# Swapping side chains on a nanobody against single-stranded DNA-binding protein

The target, single-stranded DNA-binding protein from Pseudomonadota (possibly one domain of it): MQFVRLGEFFAAARITGPTHNLLQIRLGGPLDGFPICERLAGTGECRHKPLNEDQLVQHVLRGVAEANQHLGSAYVVSHIRYVENDTPPEKAYGFMAMRIVEHYHNGGAFESGLSTEQDG

The starting nanobody: QVQLQESGGGLVQAGGSLRLSCAASGSISDADFVGWYRQAPGKQREFVAISYGGRAYYAGSVKGRFTISRDNAKNTVYLQMNSLEPEDTAVYYCNVLLGRTDYWGQGTQVTVSA

In silico complex, binder last:
Amino acid sequence: MQFVRLGEFFAAARITGPTHNLLQIRLGGPLDGFPICERLAGTGECRHKPLNEDQLVQHVLRGVAEANQHLGSAYVVSHIRYVENDTPPEKAYGFMAMRIVEHYHNGGAFESGLSTEQDG
Amino acid sequence: QVQLQESGGGLVQAGGSLRLSCAASGSISDADFVGWYRQAPGKQREFVAISYGGRAYYAGSVKGRFTISRDNAKNTVYLQMNSLEPEDTAVYYCNVLLGRTDYWGQGTQVTVSA
């Protein structure tokens, strides 16, 4: 899994062979409801149905909650970006969100751009 | 170890209301994530509502009709369901995330007739 910083967004990428998952989150202040979501256009042929946003968001929030409990922290997600026809299932985004928060909290490096190398 | 028991399900006509309760066998005041999920026959379990960080989040299909709440003193999570539709027919499951452990109830049937 590759960790990347894209402006104000902290991202994780799982790009290996037939698998493509990109999650970007902005950590930040209080929300009155759902995080603001941005659906990015896909870059390949449509082999996958568009991801279900409601399911993806709840998995992201659950992953952040798990990270907070392990870390004793209180991070909040204000924005989510994802690629609409990336590799299912939506639950993978919960794991990715948890990993972003843990990596951020532990002072892990976020690279300045995506790599085509396999994460490892 | 926490055990969850849902109640308050039943048969109701379209347009009606139900209030689901989820009683926990121990304290859930430290649980930051609580939620309701549902599963209709032949379908996968789906998200309905969650409460996290003092906020409630809803699936688009139930937003404005359902309200999640909790009473930590009673170790109970609630789902108020208004303006019920036949498409809301499902088994409803309570979920509490405490630490890294998922706790799920056994479910309560909600049936909405036309």
């Amino acid at each position: 899994m590759q960790f990347v910083r894209l402006g104000e967004f902290f991202a994780a990428a799982r790009i290996t062979g037939p698998t493509h998952n990109l999650l970007q989150i902005r950590l930040g202040g209080p929300l009155d409801g759902f995080p603001i979501c941005e659906r990015l256009a896909g870059t390949g042929e449509c082999r996958h149905k568009p991801l279900n946003e409601d399911q993806l968001v709840q998995h992201v929030l659950r992953g952040v909650a798990e990270a907070n409990q392990h870390l004793g922290s209180a991070y909040v997600v204000s924005h989510i970006r994802y690629v609409e026809n990336d590799t299912p299932p939506e639950k993978a985004y919960g794991f990715m969100a948890m990993r972003i928060v843990e990596h951020y909290h532990n002072g892990g490096a976020f690279e300045s751009g995506l790599s085509t190398e396999q994460d490892g | 170890q926490v055990q969850l028991q849902e109640s308050g399900g039943g048969l109701v006509q379209a347009g009606g209301s139900l209030r689901l309760s989820c009683a926990a066998s121990g304290s859930i005041s430290d649980a930051d994530f609580v939620g309701w999920y549902r599963q209709a026959p032949g379908k996968q379990r789906e998200f309905v509502a969650i409460s996290y960080g003092g906020r409630a989040y809803y699936a688009g299909s139930v937003k404005g009709r359902f309200t999640i709440s909790r009473d930590n003193a009673k170790n109970t999570v609630y789902l108020q369901m208004n303006s019920l539709e036949p498409e809301d027919t499902a088994v409803y499951y309570c979920n509490v995330l405490l630490g890294r452990t998922d706790y799920w109830g056994q479910g309560t049937q909600v049936t909405v007739s036309a």

Numbering is sequential along each chain, without an antibody scheme. Every structure and binding effect here is computed, and none has been measured.

The site is a helical face of the target, from Asp54 to His70, beside a loop carrying Gly33, Phe34 and Pro35. The nanobody's CDR1 and framework lie against the helical face, CDR2 reaches the loop, and CDR3 meets the target's Arg62, Glu66, Gln69 and His70. Each step swaps binder residues in the working design, the best so far, and is judged against it.

## Step 1: Asp102Tyr

Problem: Asp102 in CDR3 forms a salt bridge with the target's Arg62. Can tyrosine take its place?

Solution: Predicted affinity falls, and the complex cannot be modelled reliably. Losing the negative charge opposite arginine is a likely cause.

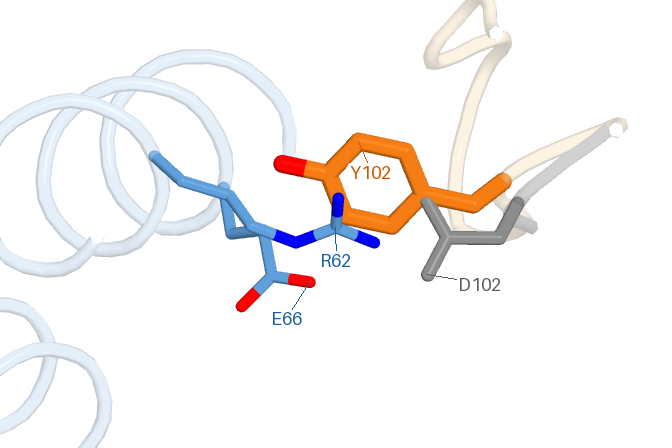
Asp102Tyr, overlaid on the earlier pose, with the old side chain gray, the new one orange, and target Arg62 and Glu66 blue. Throughout, dashed lines are the polar contacts of just the one model drawn; the discussion ignores those that don't recur across predictions.

## Step 2: Tyr57Phe

Problem: Tyr57 in CDR2 rests against target Gly33, Phe34, Pro35 and Leu61. What happens without its hydroxyl?

Solution: Predicted affinity holds level, so tyrosine stays. Phenylalanine contacts target Phe34 and Val57, suggesting that the ring matters more than the hydroxyl here.

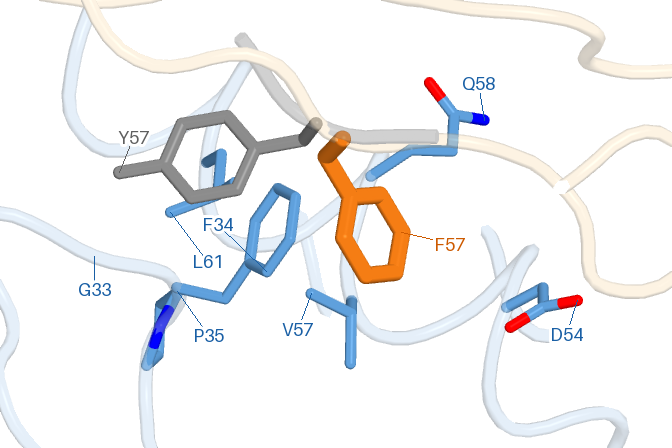
Tyr57Phe among target Phe34, Pro35, Val57 and Leu61.

## Step 3: Tyr57Arg, Leu97Ile, Arg100Met

Problem: Tyr57 lies against the target's loop. In CDR3, Leu97 touches target Glu66 and hydrogen-bonds through its backbone to Gln69, while Arg100 bonds to and leans on target His70. How do three swaps fare together?

Solution: The variant is expected to be a much weaker binder, with no dependable pose. A charge on a nonpolar patch may hurt, but the causes cannot be separated.

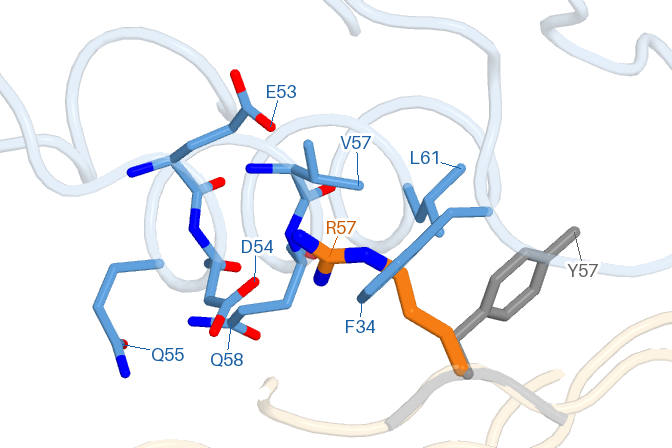
Tyr57Arg, overlaid on the earlier pose, near target Phe34, Asp54, Val57 and Leu61.

## Step 4: Tyr58Leu

Problem: Tyr58 in CDR2 only brushes target Phe34. Does leucine change anything?

Solution: Predicted affinity is about the same, and the swap is not kept. Leucine also just brushes Phe34, so this position seems to contribute little in this pose.

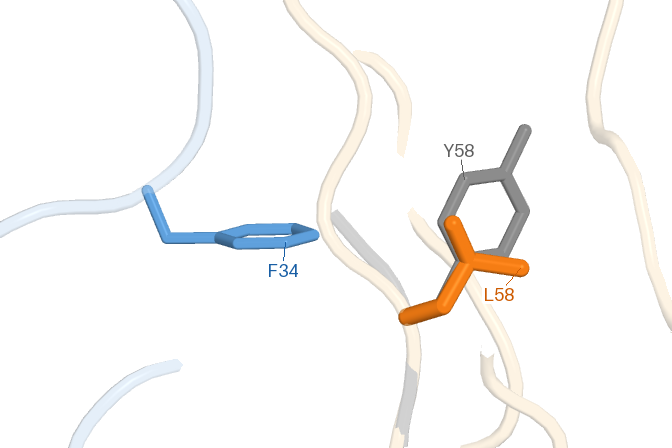
Tyr58Leu beside target Phe34.

## Step 5: Asp30Ser, Asp102Asn

Problem: Asp30 in CDR1 grazes target Gln69, and Asp102 pairs with target Arg62. What if both become neutral?

Solution: Predicted affinity falls, leaving the pose uncertain. Asparagine has aspartate's shape but cannot form a salt bridge, a plausible cause, though Ser30 may contribute.

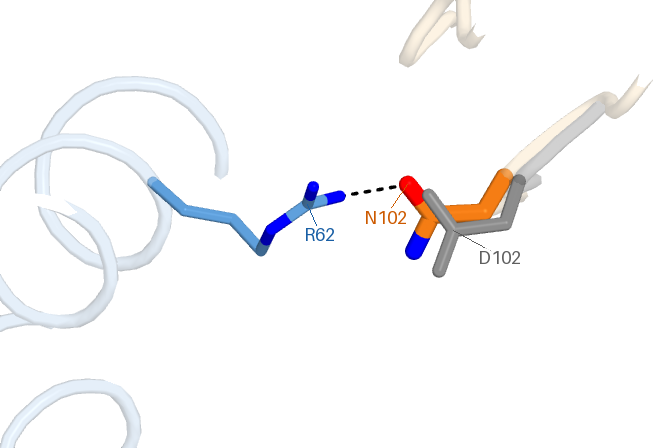
Asp102Asn beside target Arg62.

## Step 6: Phe33Leu

Problem: Phe33 in CDR1 covers target Leu61, Arg62 and Ala65. What does a smaller hydrophobic residue do?

Solution: Predicted affinity hardly moves, and phenylalanine stays. Leucine keeps target Arg62 and Ala65 but misses Leu61, and binder Leu97 loses its bond to target Gln69. An aromatic ring appears optional.

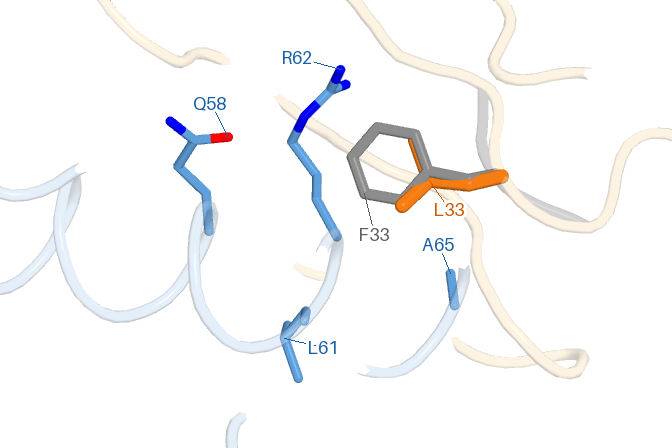
Phe33Leu facing target Leu61, Arg62 and Ala65.

## Step 7: Asn95Phe, Gly99Ile, Arg100Lys

Problem: These CDR3 residues all make hydrogen bonds to the target: Asn95 to Arg62, the Gly99 backbone to Gln69, and Arg100 to His70. What follows from replacing them?

Solution: A weaker binder is expected, and no reliable arrangement emerges. Phenylalanine cannot reproduce asparagine's bond, which may be part of the cost.

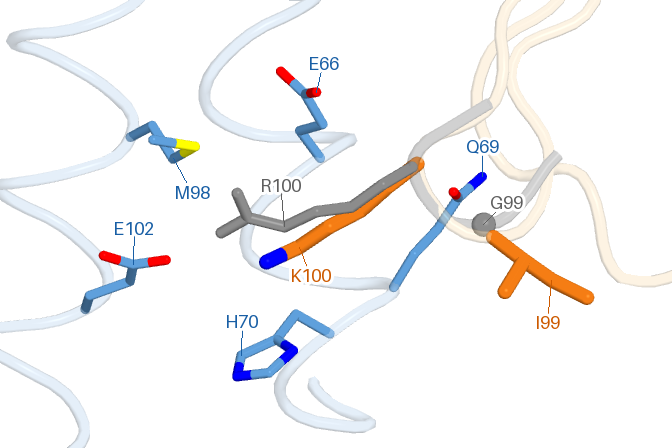
Arg100Lys and Gly99Ile near target Glu66, Gln69 and His70.

## Step 8: Phe33Val, Tyr52Phe, Tyr57Arg

Problem: Phe33 covers the target's helical face and Tyr57 its loop. Tyr52 in CDR2 touches target Ala65 and hydrogen-bonds to Asn68. What happens when all three rings are altered or removed?

Solution: Predicted affinity falls steeply, without a trustworthy pose. Less nonpolar surface and a missing hydroxyl could both matter. Arg57 again accompanies a large loss, but is never tested alone.

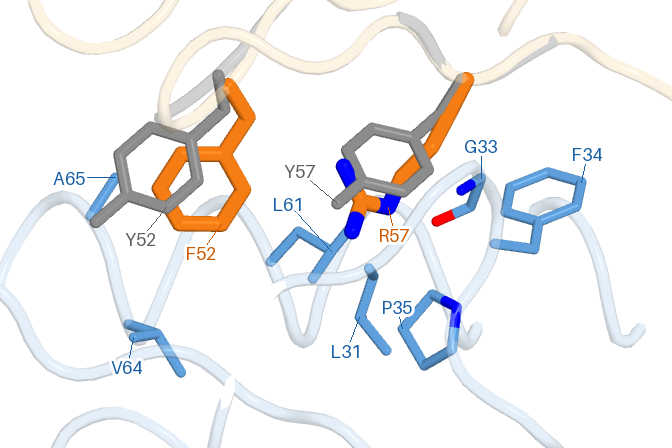
Tyr57Arg and Tyr52Phe, overlaid on the earlier pose, near target Phe34, Pro35, Leu61 and Ala65.

## Step 9: Tyr58Ser, Asn95Asp, Leu98Tyr

Problem: Asn95 bonds to target Arg62, while Tyr58 and CDR3's Leu98 only skim target Phe34 and Gln69, respectively. Where does this combination land?

Solution: Predicted affinity is essentially unchanged, so nothing carries forward. Asp95 forms a salt bridge with target Arg62, and Ser58 and Tyr98 remain marginal. Binder Tyr57 gains a bond to target Asp54 but leaves Pro35 and Leu61. Binder Arg100 gains target Glu66, while binder Phe33 loses target Ala65. Gains and losses may cancel.

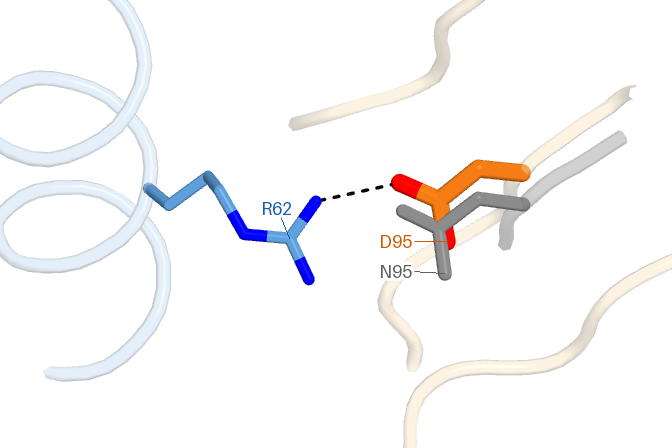
Asn95Asp beside target Arg62.

## Step 10: Tyr57Phe, Asp102Glu

Problem: Tyr57 meets the target's loop, and Asp102 its Arg62. What do two conservative swaps do?

Solution: Predicted affinity falls, and the pose is unresolved. Since Phe57 alone is neutral, suspicion rests on Glu102. It retains the charge, so side-chain length probably matters too.

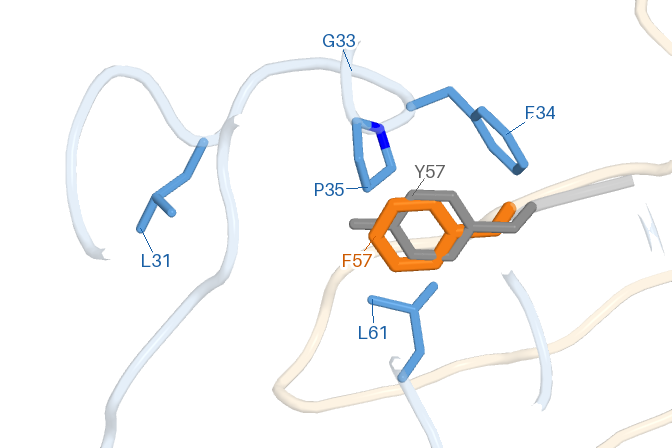
Tyr57Phe near target Gly33, Phe34, Pro35 and Leu61.

## Step 11: Tyr57Met, Ala59Asn, Asp102Gln

Problem: Tyr57 still lies on the target's loop, Ala59 in CDR2 grazes target Asp54, and Asp102 holds target Arg62. How does this trio compare?

Solution: It is expected to be a weaker binder and yields no dependable structure. Giving up the salt bridge fits the earlier losses, though the other swaps may contribute.

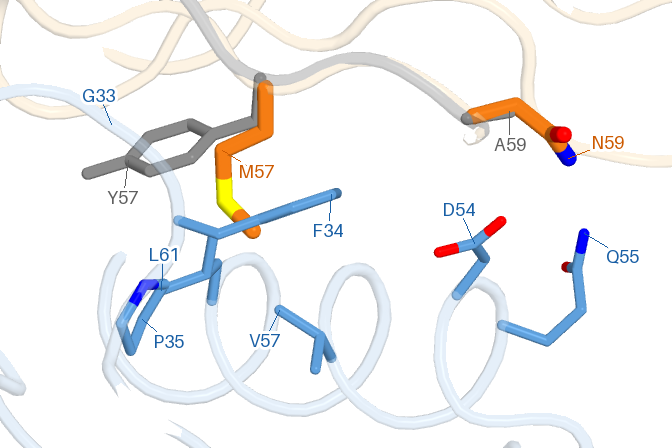
Tyr57Met and Ala59Asn, overlaid on the earlier pose, near target Phe34, Pro35, Asp54 and Leu61.

## Step 12: Leu98Asn

Problem: Leu98 makes only glancing contact with target Gln69. What does a small polar residue do here?

Solution: Predicted affinity rises sharply, and this becomes the working design. Asn98 itself still only grazes target Gln69, but the backbone of binder Ala31 now bonds to that glutamine, while binder Tyr57 leaves target Pro35. Asparagine may favor a better CDR3 shape; the contacts alone do not explain so large a gain.

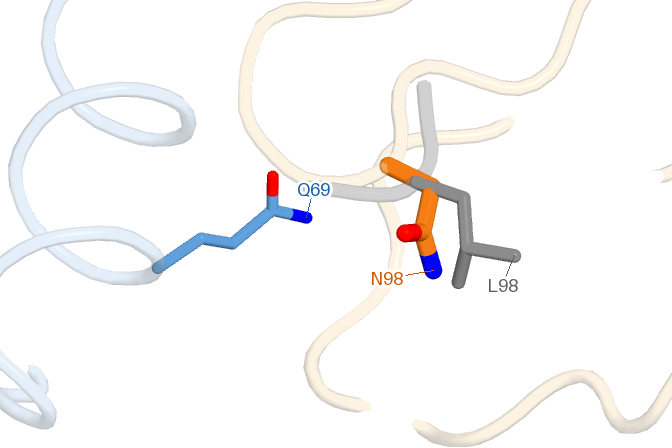
Leu98Asn beside target Gln69.

## Step 13: Ala56Gln, Asn95Tyr

Problem: Ala56 in CDR2 brushes target Phe34, and Asn95 bonds to target Arg62. What comes of enlarging both?

Solution: A much weaker binder is expected. Gln56 finds no lasting partner, yet Tyr95 both bonds to and lies against target Arg62. These contacts leave the loss unexplained.

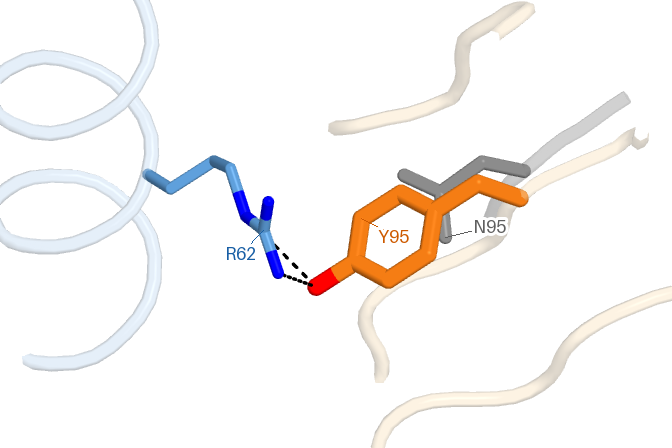
Asn95Tyr beside target Arg62.

## Step 14: Arg55Met, Ala59Tyr

Problem: Arg55 in CDR2 initially contacts target Leu31, but now only skims Pro30, Gly33, Phe34 and Val76. Ala59 grazes target Asp54. What do methionine and tyrosine bring?

Solution: Predicted affinity falls a long way, and the pose is unreliable. Tyrosine may be too bulky at 59, but this pair cannot show which swap is responsible.

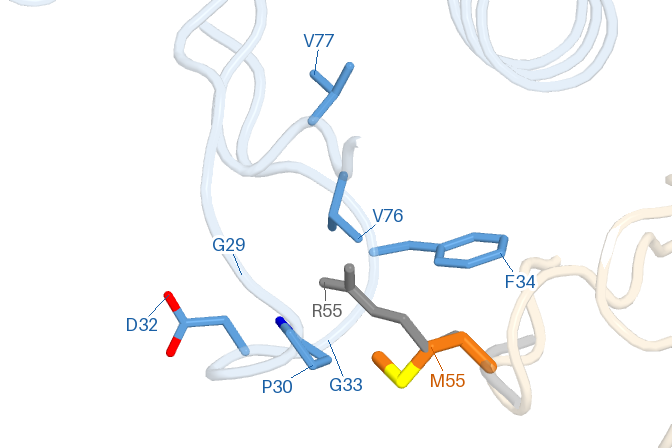
Arg55Met, overlaid on the earlier pose, near target Pro30, Phe34, Val76 and Val77.

## Step 15: Asn95Ile, Leu97Met, Arg100Gln

Problem: Asn95 bonds to target Arg62, Leu97 meets target Glu66 and Gln69, and Arg100 now just brushes target His70. How does this version of CDR3 perform?

Solution: It is expected to be a far weaker binder, with no settled placement. Isoleucine removes a polar partner for Arg62, one possible cause among three.

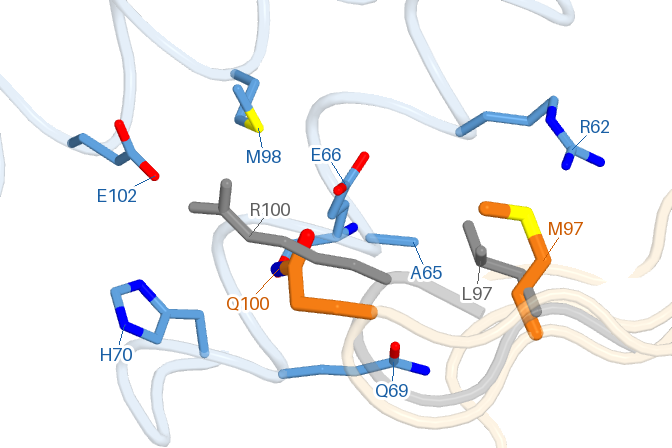
Leu97Met and Arg100Gln, overlaid on the earlier pose, near target Arg62, Glu66, Gln69 and His70.

## Step 16: Gly54Ser, Ala56Glu, Asn98Leu

Problem: Gly54 in CDR2 has no stable target contact, Ala56 grazes target Phe34, and Asn98 grazes target Gln69. How much do these peripheral positions matter?

Solution: Predicted affinity falls heavily, and the arrangement is uncertain. Restoring Leu98 reverses step 12, which could account for the loss without either CDR2 swap.

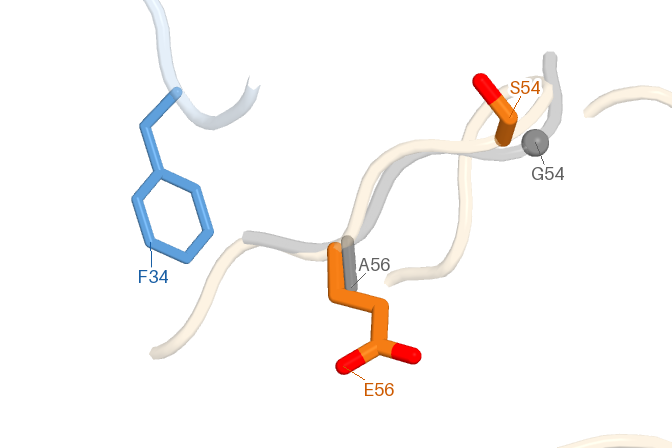
Ala56Glu and Gly54Ser near target Phe34.

## Step 17: Arg55Met, Ala56Met, Gly99Leu

Problem: Arg55 and Ala56 lightly touch the target's loop, and Gly99 bonds through its backbone to target Gln69. What do three hydrophobic replacements do?

Solution: Predicted affinity rises, and all three join the working design. Met55 nestles against target Pro30, Pro35, Leu61, Val76 and Val77. Met56 lies on target Phe34 and bonds backbone to backbone with Gly33, while Leu99 preserves the Gln69 bond. Binder Tyr58 takes over target Phe34 from Tyr57, and framework Tyr37 loses packing on target Gln58 and a bond to Arg62.

Burying nonpolar surface probably helps, although no swap earns sole credit. Met55 also appears in step 14, so its companions evidently matter.

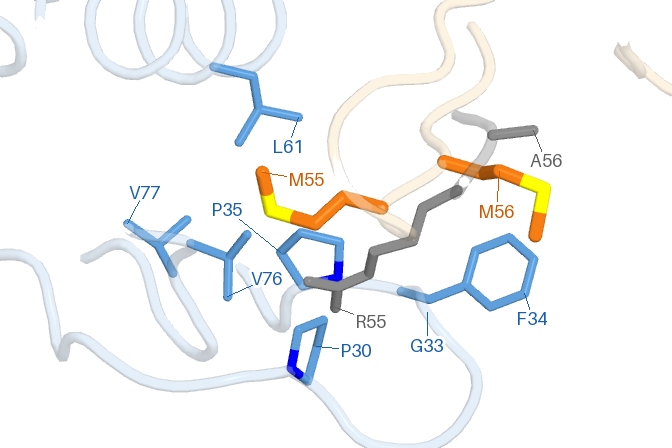
Arg55Met and Ala56Met among target Pro30, Phe34, Pro35, Val76 and Val77.

## Step 18: Tyr57Trp

Problem: Tyr57 now hydrogen-bonds to target Asp54 and rests against both it and target Val57. What does a larger ring do?

Solution: The variant is expected to be a much weaker binder and cannot be placed with confidence. Tryptophan may not fit among its present neighbors.

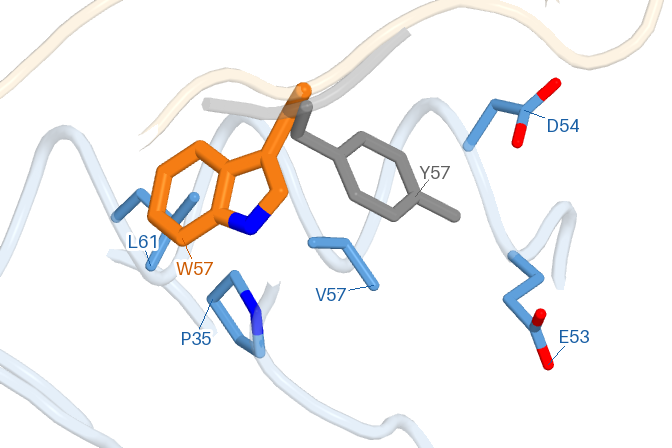
Tyr57Trp, overlaid on the earlier pose, near target Pro35, Asp54, Val57 and Leu61.

## Step 19: Tyr57Trp, Tyr58Met

Problem: Tyr57 contacts target Asp54 and Val57, and Tyr58 lies on target Phe34. What happens when both change?

Solution: Predicted affinity rises, and both swaps are kept. Trp57 contacts target Pro35, Cys37 and Val57 and hydrogen-bonds to Asp54, while Met58 stays on target Phe34. Binder Tyr52 gains target Val64, and the Arg100 backbone bonds to target Gln69, though binder Asn95 releases target Arg62.

Only Met58 distinguishes this variant from step 18. Its flexibility may let tryptophan settle, but Met58 is never tested alone.

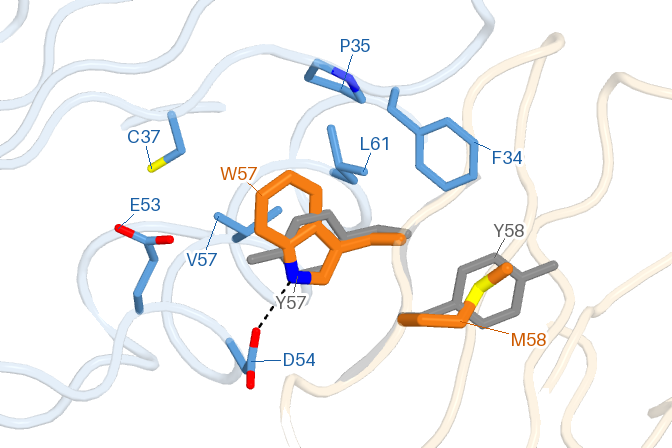
Tyr57Trp and Tyr58Met among target Phe34, Pro35, Cys37, Asp54 and Val57.

## The final design

The best design overall comes from step 19 and carries Arg55Met, Ala56Met, Tyr57Trp, Tyr58Met, Leu98Asn and Gly99Leu. It is expected to be a much stronger binder than the start, and its interface is modelled with confidence.

Final sequence: QVQLQESGGGLVQAGGSLRLSCAASGSISDADFVGWYRQAPGKQREFVAISYGGMMWMAGSVKGRFTISRDNAKNTVYLQMNSLEPEDTAVYYCNVLNLRTDYWGQGTQVTVSA

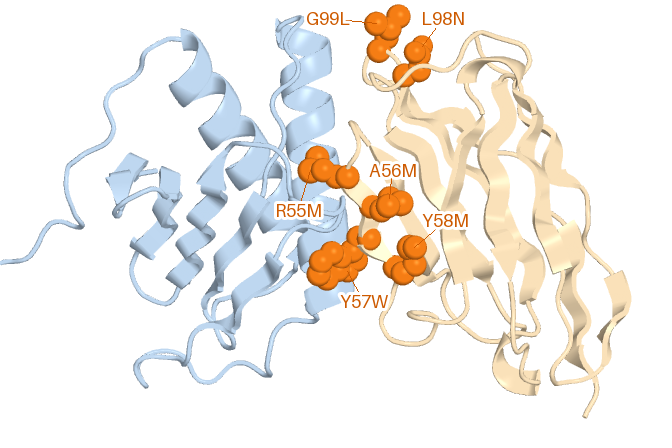
The final complex, with the target pale blue, the binder pale orange, and side chains that differ from the start as orange spheres.

## What this target wants

The predictions favor a hydrophobic CDR2. Binder Met55 covers the patch around target Pro30, Pro35, Val76 and Val77, while Met56 and Met58 meet target Phe34. Position 57 suits an aromatic residue, with tryptophan favored only alongside Met58.

On the helical face, they favor a hydrophobic residue at binder position 33, phenylalanine or leucine, and Tyr52 retains its bond to target Asn68. Framework Tyr37, Phe47 and Gly60, with CDR2's Ile50, hold target Asp54, Gln58 and Leu61, though none is varied.

In CDR3, they favor Asp102 opposite target Arg62, and Asn98, the clearest single gain despite its scant contact. Target Gln69 takes backbone hydrogen bonds from binder positions 31, 97, 99 and 100, so loop shape probably matters there.

The predictions argue against replacing Asp102, even with glutamate, or restoring Leu98. More tentatively, since these come only in combinations, they disfavor arginine at binder position 57, enlarging Ala59, and hydrophobic or aromatic residues at 95.